# Nanobody mutants against a bacterial OmpH family outer membrane protein

OmpH target: MWLQSNAIPATVSPVFMKKSLSILFALTLAAPIAAFAQGTAKIGTVDMQRAFKEYNKTKEAEVKINDAKNAAKKEYDDRAEAYKRALDEINNLNKQLESPALSADKKTGMAKERDDKIANIKSMEREISDFRQTRERQLQEQLMRMREGIVKEITDVVMEKVKAKSLDFVLDKSGISINGVPVVLYAPDNIDFTNEIIDTLNKPGRATASTASNKKTAASASTTPAARAKP

Starting nanobody, numbered sequentially like the target: QVQLQESGGGLVQPGGSLRLSCAASGRISSDALASWFRQAPGKEREFVAVALLGSSLSFYADSVQGRFTVSRDDAKNTVYLQMNSLKPEDTAVYYCAIKEGYGSSGDYDYWGQGTQVTVSS

Backbone model:
């Protein structure tokens, strides 16, 4: 009807309407594309393995675990030596019991002492085994707690720096892919903040105003009484 | 899932040496725990050694202290157990295990299939 007779077919025709809609769609698409063009990602890198290794608490944990290990070894060695002495005493009693000069009363008393020591050997063996198991479990649990705490502290500092630097991504440079190659194949050195993480982790951290004022030195502190220790 | 494969087991005379390898098929966290366990016939599985990856921390069961050494190839995700001065009581199936999860439980996330070590004349 009106569509066939005049400008309505020309103004409403599918071709003309398509051209007008295409212009509107192009303008709409330009706005989303402009938003993408402003979204430049800010990326940083951290060597998490190096941070873990160089953190003072990791070194302190190494010392604590080694001290605990050495104390356990000493206690184990003391138990093993007592067991060896008990065996030697049994052997010595057996040799003395072979003497033809022993009175019947002495022989009976020494045989009882030997038999009591033999009965105790099984208890000593069990105590040594129980000590080993308990100590091993305690050391493993201690290591697991220390590992968890250290990783959390490192991660917390990384997240603080993410906020301070307004980073969008942080990649771990120490990551190794399933094929045995670094996950981060390349990153420029200027986006790496590993040294900053380590420096933050290793600061005293909570210096106070009184601590700062006490650092004004009026004394030379080169003198030590270490030579006082007895050789 | 990470798969662990031990290798390097075998028959050895008393006083001999072996080196066990634990190769992982996948990514392992840079702070994971890597452990060795062993199980002799008719006995419970027992701890041998642990290393904290990303540090120099390692320690050993008293029965192997001074004879066994854990080492790592950080680039290859491979843990080694060097076993020296082997004794008949070291005869066992040796397992490696990896813990990536946190917590103080003794649970490990991945276990190998084991490798047989036999110390006999």
């Amino acid at each position: 009807m009106w569509l066939q007779s005049n400008a309505i077919p020309a103004t409403v025709s599918p071709v003309f309407m398509k051209k007008s809609l295409s212009i509107l769609f192009a303008l709409t698409l330009a706005a989303p594309i402009a938003a993408f063009a402003q979204g430049t990602a800010k990326i940083g890198t951290v060597d998490m393995q190096r941070a873990f290794k160089e953190y003072n608490k990791t070194k302190e944990a190494e010392v604590k675990i080694n001290d605990a290990k050495n104390a356990a070894k000493k206690e184990y060695d003391d138990r093993a030596e007592a067991y060896k002495r008990a065996l030697d005493e049994i052997n010595n009693l057996n040799k003395q019991l072979e003497s033809p000069a022993l009175s019947a009363d002495k022989k009976t008393g020494m045989a009882k002492e030997r038999d009591d020591k033999i009965a105790n050997i099984k208890s000593m063996e069990r105590e040594i085994s129980d000590f080993r198991q308990t100590r091993e479990r305690q050391l493993q649990e201690q290591l697991m707690r220390m590992r968890e705490g250290i990783v959390k502290e490192i991660t917390d500092v990384v997240m603080e720096k993410v906020k301070a630097k307004s980073l969008d991504f942080v990649l771990d440079k120490s990551g190794i892919s399933i094929n045995g190659v670094p996950v981060v194949l390349y990153a420029p050195d200027n986006i790496d903040f590993t040294n900053e993480i380590i420096d933050t982790l290793n600061k005293p951290g909570r210096a106070t105003a009184s601590t700062a004022s006490n650092k004004k030195t009026a004394a030379s502190a080169s003198t030590t009484p270490a030579a006082r220790a007895k050789p | 899932q990470v798969q662990l494969q031990e290798s390097g087991g075998g028959l050895v005379q008393p006083g001999g040496s072996l080196r066990l390898s634990c190769a992982a098929s996948g990514r392992i966290s840079s702070d994971a725990l890597a452990s060795w366990f062993r199980q002799a016939p008719g006995k419970e599985r027992e701890f041998v050694a642990v290393a904290l990856l990303g540090s120099s921390l390692s320690f050993y069961a008293d029965s192997v202290q001074g004879r066994f050494t854990v080492s790592r190839d950080d680039a290859k995700n491979t843990v080694y157990l060097q076993m020296n001065s082997l004794k008949p009581e070291d005869t066992a199936v040796y397992y490696c295990a990896i813990k990536e999860g946190y917590g103080s439980s003794g649970d490990y996330d991945y276990w190998g299939q084991g490798t047989q070590v036999t110390v006999s004349s």

All structures and binding changes here came from computer predictions, and none was measured.

## 1. L33S

The binder's L33, in CDR1, rested against target L143, M144 and R147. Taken alone, L33S was predicted to bind far less tightly than the starting design, which was kept. The mutant could not be docked reliably. Small, polar serine probably left this greasy helical patch uncovered.

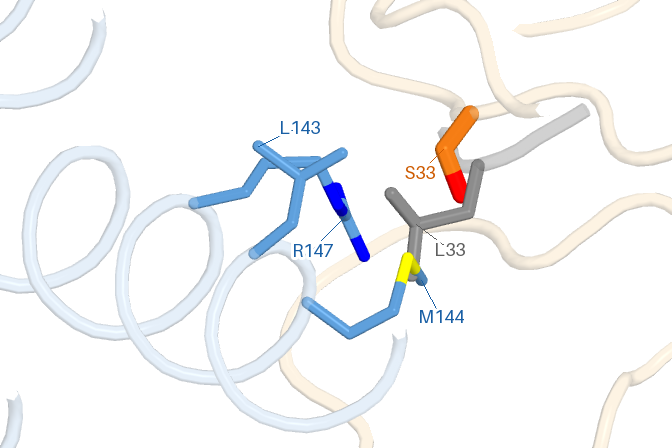
L33S beside target L143, M144 and R147, with the old side chain gray, the new one orange and target residues blue. These views use one predicted model apiece and draw its polar contacts as dashes; a bond that most other predictions lack is treated as absent in the text.

## 2. L52T+L57T+Y102K

In CDR2, L52 touched target F52, L143 and R147, and L57 touched target A61, E62, I65 and L143. Y102, in CDR3, lay against target R147, E148 and V151. When the three replacements went in, predicted affinity fell sharply, and they were dropped. No dependable binding mode emerged. Each made a contact residue less hydrophobic, so any could have been responsible.

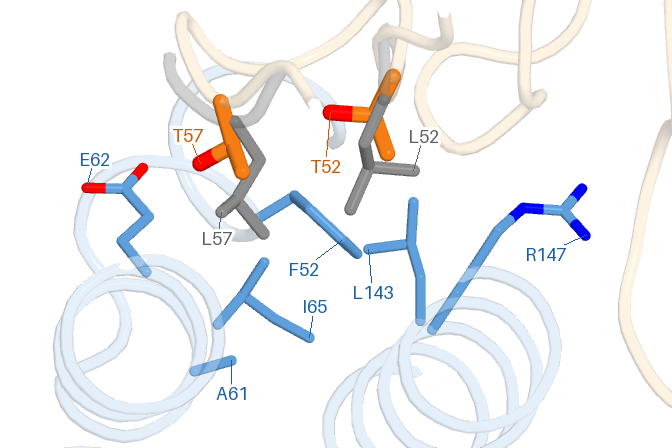
L57T and L52T with target F52, A61, E62, I65, L143 and R147.

## 3. L33Q

Glutamine replaced the leucine that covered target L143, M144 and R147. Binding was evaluated for L33Q, which hurt it in the model, so leucine stayed. The nanobody docked differently, with Q33 against target L87. A polar amide probably suited the original patch poorly.

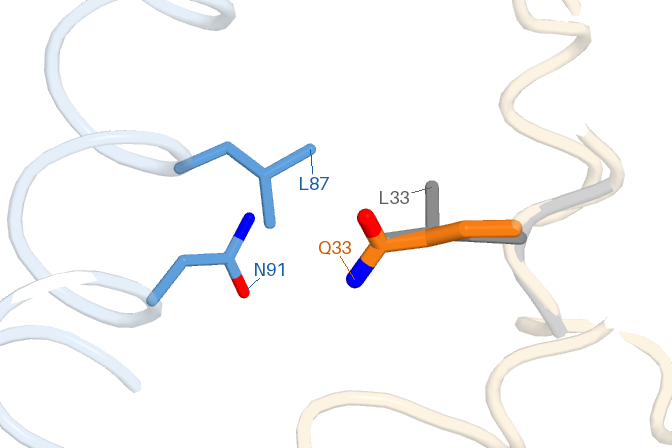
L33Q with target L87 and N91.

## 4. L33I

The same leucine, over target L143, M144 and R147, became isoleucine. Scored against the target, L33I showed a predicted gain in affinity and became the best design so far. I33 touched the same residues. Isoleucine keeps leucine's size and hydrophobicity but branches nearer the backbone, which may have improved the fit.

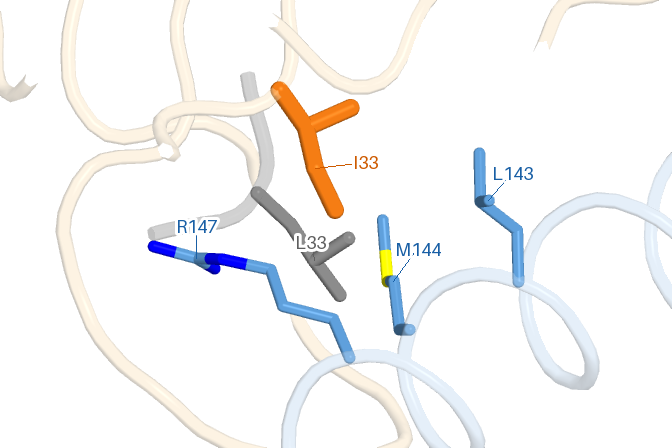
L33I with target L143, M144 and R147.

## 5. G26E+K99W

G26, in CDR1, had no consistent target contact, while K99, in CDR3, leaned on target M144. Carrying G26E+K99W, the modelled complex appeared more stable than the best design so far, and both were carried forward.

E26 only grazed target I178, whereas W99 met M144 and E148. Binder G101 lost its backbone hydrogen bond to target R147, and Y102 lost contact with R147 and V151. A broad ring against methionine plausibly outweighed those losses, though neither replacement was tested alone.

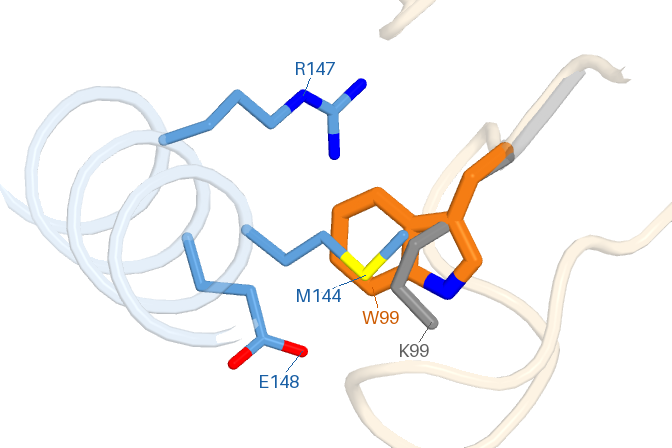
K99W with target M144, R147 and E148.

## 6. A32Y+I33A+G106S

A32 brushed target R147, I33 covered L143 and M144, and G106 skimmed E141 and M144. With A32Y+I33A+G106S, the predicted association deteriorated greatly, and the mutant was discarded. Its placement on the target was uncertain. Shrinking residue 33 was a likely cause, given the serine result, but the two larger side chains might also have crowded the interface.

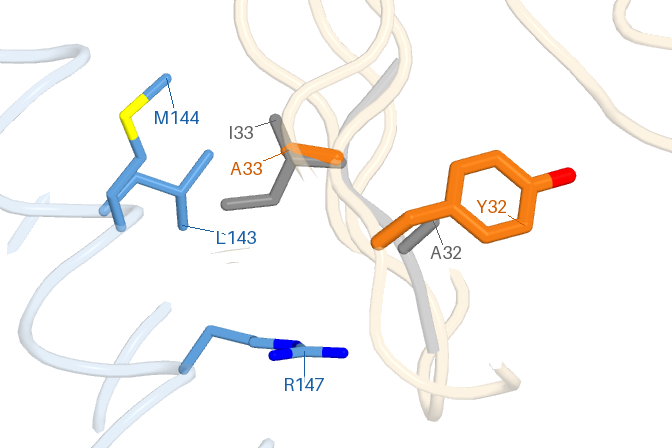
I33A and A32Y with target L143, M144 and R147.

## 7. L57A

The binder's L57 spanned target A61, E62 and L143. On its own, L57A was expected to bind much less tightly than the best design so far and was not kept. The model found no convincing complex. Alanine was probably too short to bridge these two helical stretches of the target.

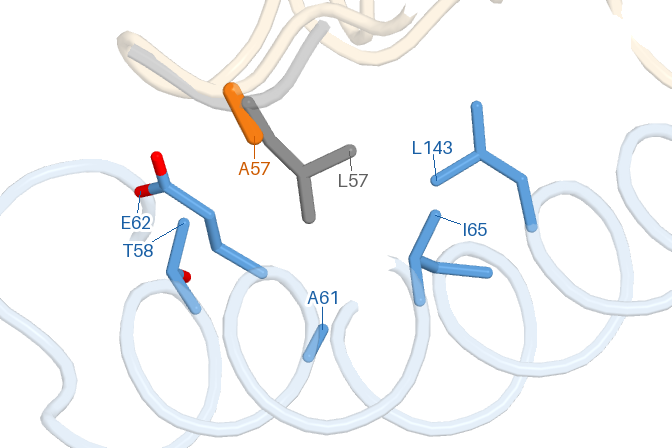
L57A with target T58, A61, E62, I65 and L143.

## 8. R27I+S30L+G54W

R27 lay against target I176, S30 met Q49, and G54 grazed F52 and K53. Putting in R27I+S30L+G54W lowered predicted affinity steeply, so all three were dropped. Docking became unreliable. Leucine and tryptophan may have been too bulky for sites that had held small residues, but the effects could not be separated.

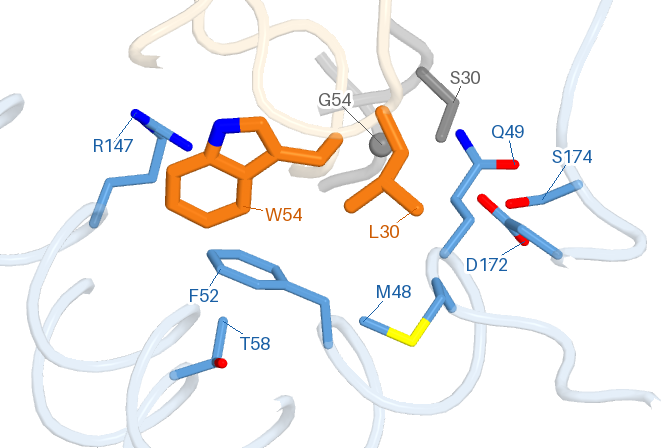
G54W and S30L near target Q49, F52, T58 and R147.

## 9. S105Y

S105, in CDR3, hydrogen-bonded to the backbone of target E141. Evaluated in the model, S105Y helped binding and joined the best design so far.

Y105 lay along target E141, M144, R145 and E148 and hydrogen-bonded to E148. Tyrosine probably suited this stretch because its ring can cover the nonpolar parts of long side chains while its hydroxyl reaches a carboxylate. The gain came even though binder Y60 lost a backbone hydrogen bond, and binder D62 a salt bridge, to target K69.

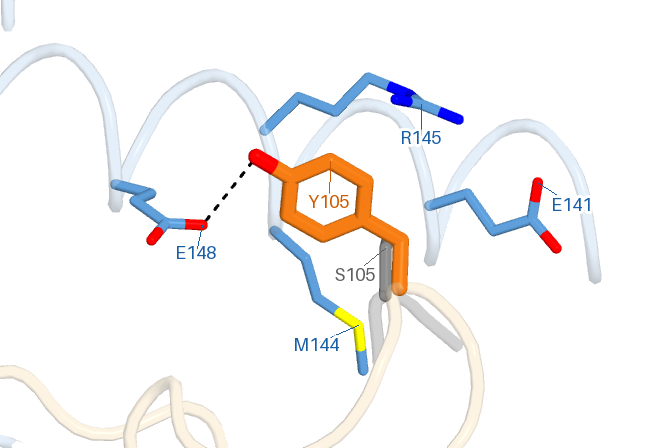
S105Y with target E141, M144, R145 and E148.

## 10. S29Q+I33V+Y110V

S29 lightly touched target R147, I33 sat on L143 and M144, and Y110 had no lasting target contact. The mutant S29Q+I33V+Y110V showed a loss in computed affinity and was set aside. Q29 hydrogen-bonded to R147, V33 kept the same partners, and V110 stayed out of the interface. Valine may have filled its site less fully, though the contacts did not explain the loss.

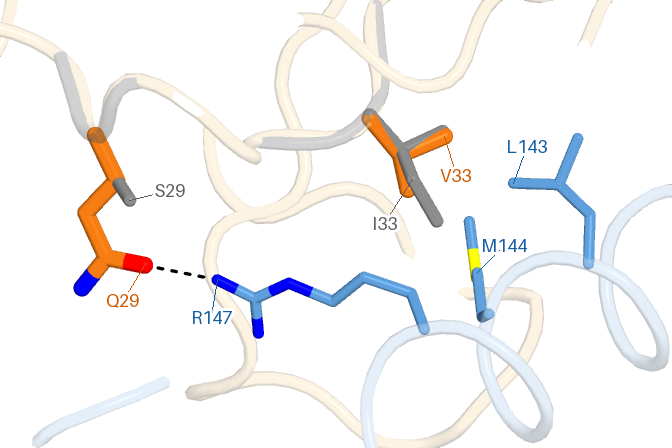
I33V and S29Q with target L143, M144 and R147.

## 11. D31N

D31, in CDR1, touched target F52 and held R147 through a salt bridge and a backbone hydrogen bond. Carrying D31N, the predicted complex appeared about as stable as the best design so far, which stayed unchanged.

N31 swapped the salt bridge for a hydrogen bond and kept the other contacts. Binder S29 gained a hydrogen bond to R147, and I33 also reached that arginine. A neutral partner for R147 therefore seemed sufficient.

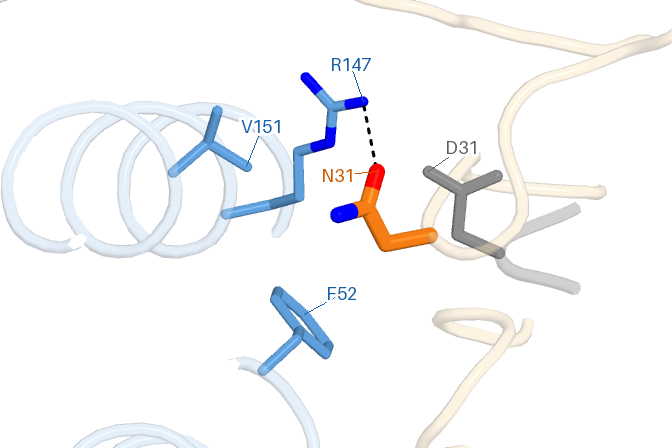
D31N with target F52, R147 and V151.

## 12. S30A+L57V+Y108L

S30 met target Q49, and L57 touched A61, E62, I65 and L143. Y108, in CDR3, hydrogen-bonded to target Q140 and lay against M144. With S30A+L57V+Y108L, the modelled association deteriorated markedly, and the mutant was dropped.

The nanobody shifted. A30 and V57 kept their partners, but L108 lost steady contact with the target. Binder I33 and W99 reached target R147, while Y105 let go of E148. Losing the Y108 ring and hydroxyl was a plausible, unproven cause.

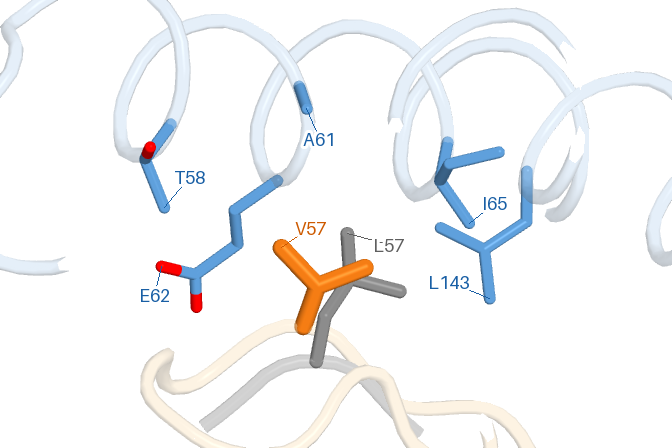
L57V with target T58, A61, E62, I65 and L143.

## 13. L52I

The binder's L52 sat against target F52, L143 and R147. Taken alone, L52I was predicted to bind far less tightly than the best design so far, so leucine remained. No trustworthy complex resulted. The swap that had helped at position 33 kept size and hydrophobicity here too, suggesting that this site depended on leucine's shape.

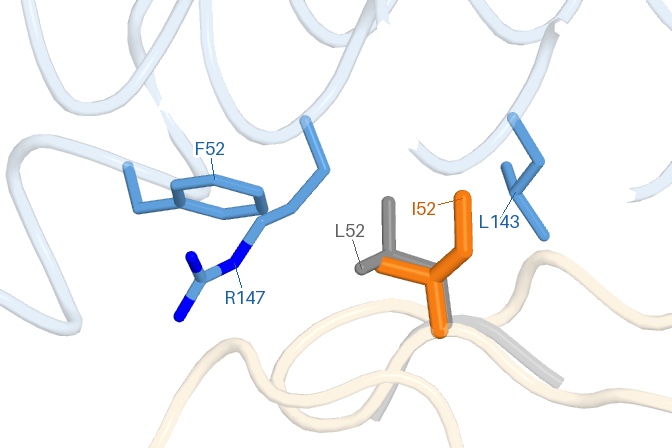
L52I with target F52, L143 and R147.

## 14. D31Y+S55N+Y108N

D31 engaged target F52 and R147, S55 brushed E62, and Y108 contacted Q140 and M144. When D31Y+S55N+Y108N went in, predicted affinity dropped heavily, and none was retained. The binding mode was left unresolved. Crowding around target R147 or loss of the Y108 ring could each have contributed.

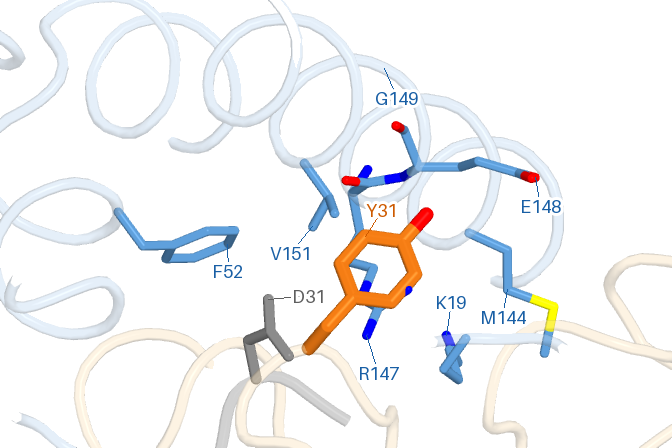
D31Y near target F52, M144, R147, E148 and V151.

## 15. D31N+L57I+S58R

D31 touched target F52 and paired with R147, L57 touched A61, E62, I65 and L143, and S58 had no regular target contact. Binding was evaluated for D31N+L57I+S58R, which was predicted to help, and all three were carried forward.

The nanobody shifted, with N31 and S29 hydrogen-bonding to target R147. I57 kept A61, E62 and L143 but not I65, and R58 made no steady contact. Since D31N alone had been neutral, the gain probably involved the CDR2 replacements, though the contacts did not show how.

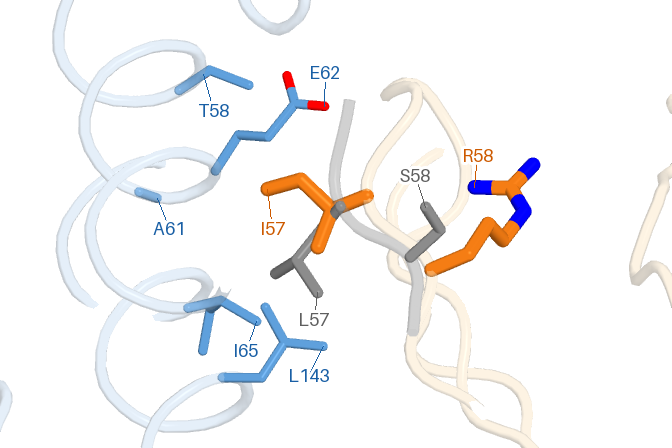
L57I and S58R with target T58, A61, E62, I65 and L143.

## 16. I33F

I33 covered target L143 and M144. Scored against the target, I33F gave a predicted loss in affinity, and isoleucine stayed. F33 and binder W99 both reached target R147, but binder V50 lost contact with Q140 and L143. The larger ring may have propped that neighbor away from the helix.

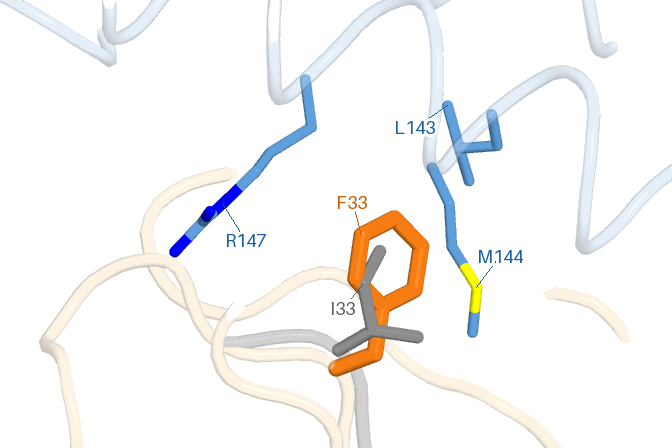
I33F with target L143, M144 and R147.

## 17. S55D+F59Y

In CDR2, S55 grazed target F52 and T58, while F59 lay against K69, E136 and L139. Carrying S55D+F59Y, the modelled complex appeared far less stable than the best design so far, and the pair was discarded. The mutant had no well-defined placement. Burying a new charge or hydroxyl might have been costly, but neither was tested separately.

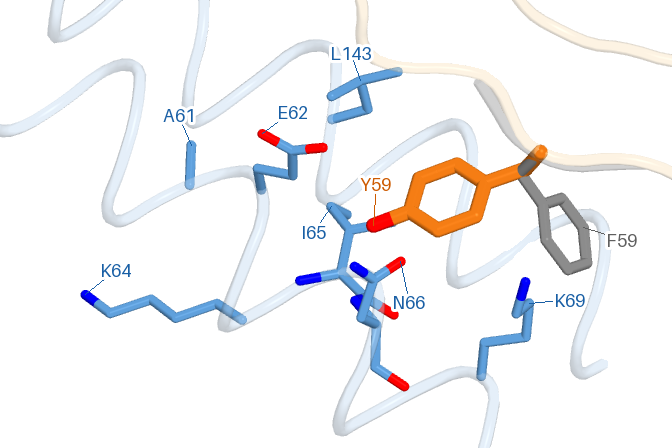
F59Y near target E62, I65, K69 and L143.

## The best design

Mutant 15 was the best overall and was predicted to bind far better than the start. It carried G26E+D31N+L33I+L57I+S58R+K99W+S105Y.

Final sequence: QVQLQESGGGLVQPGGSLRLSCAASERISSNAIASWFRQAPGKEREFVAVALLGSSIRFYADSVQGRFTVSRDDAKNTVYLQMNSLKPEDTAVYYCAIWEGYGSYGDYDYWGQGTQVTVSS

Its interface was modelled with confidence. It also included the target's C-terminal region, with binder W99 against K216 and Y105 contacting A212, S213, K216, T217 and A219.

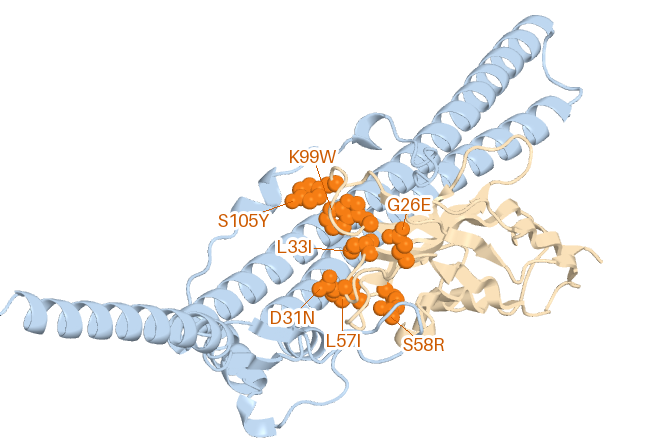
The final complex, with the target pale blue, the binder pale orange and side chains that differ from the start as orange spheres.

## What this target wants from a binder

The predictions favored hydrophobic side chains of the right size and shape around target L143 and M144. Isoleucine did best at binder position 33, ahead of leucine, and polar or aromatic replacements fared poorly. Position 52 preferred leucine to isoleucine. Position 57 accepted leucine or isoleucine, while every mutant with a smaller residue there lost ground.

In CDR3, the predictions favored aromatic rings over target M144. The clearest case was Y105, which also hydrogen-bonded to target E148. Support for W99 and for keeping Y108 came only from combined replacements. Target R147 was served equally by aspartate or asparagine at binder position 31, so hydrogen bonding seemed enough without a salt bridge.

The predictions argued most clearly against shrinking positions 33 and 57 or reshaping position 52. More tentatively, they disfavored bulky residues at positions 30 to 32 and 54, and added polarity at 55 and 59.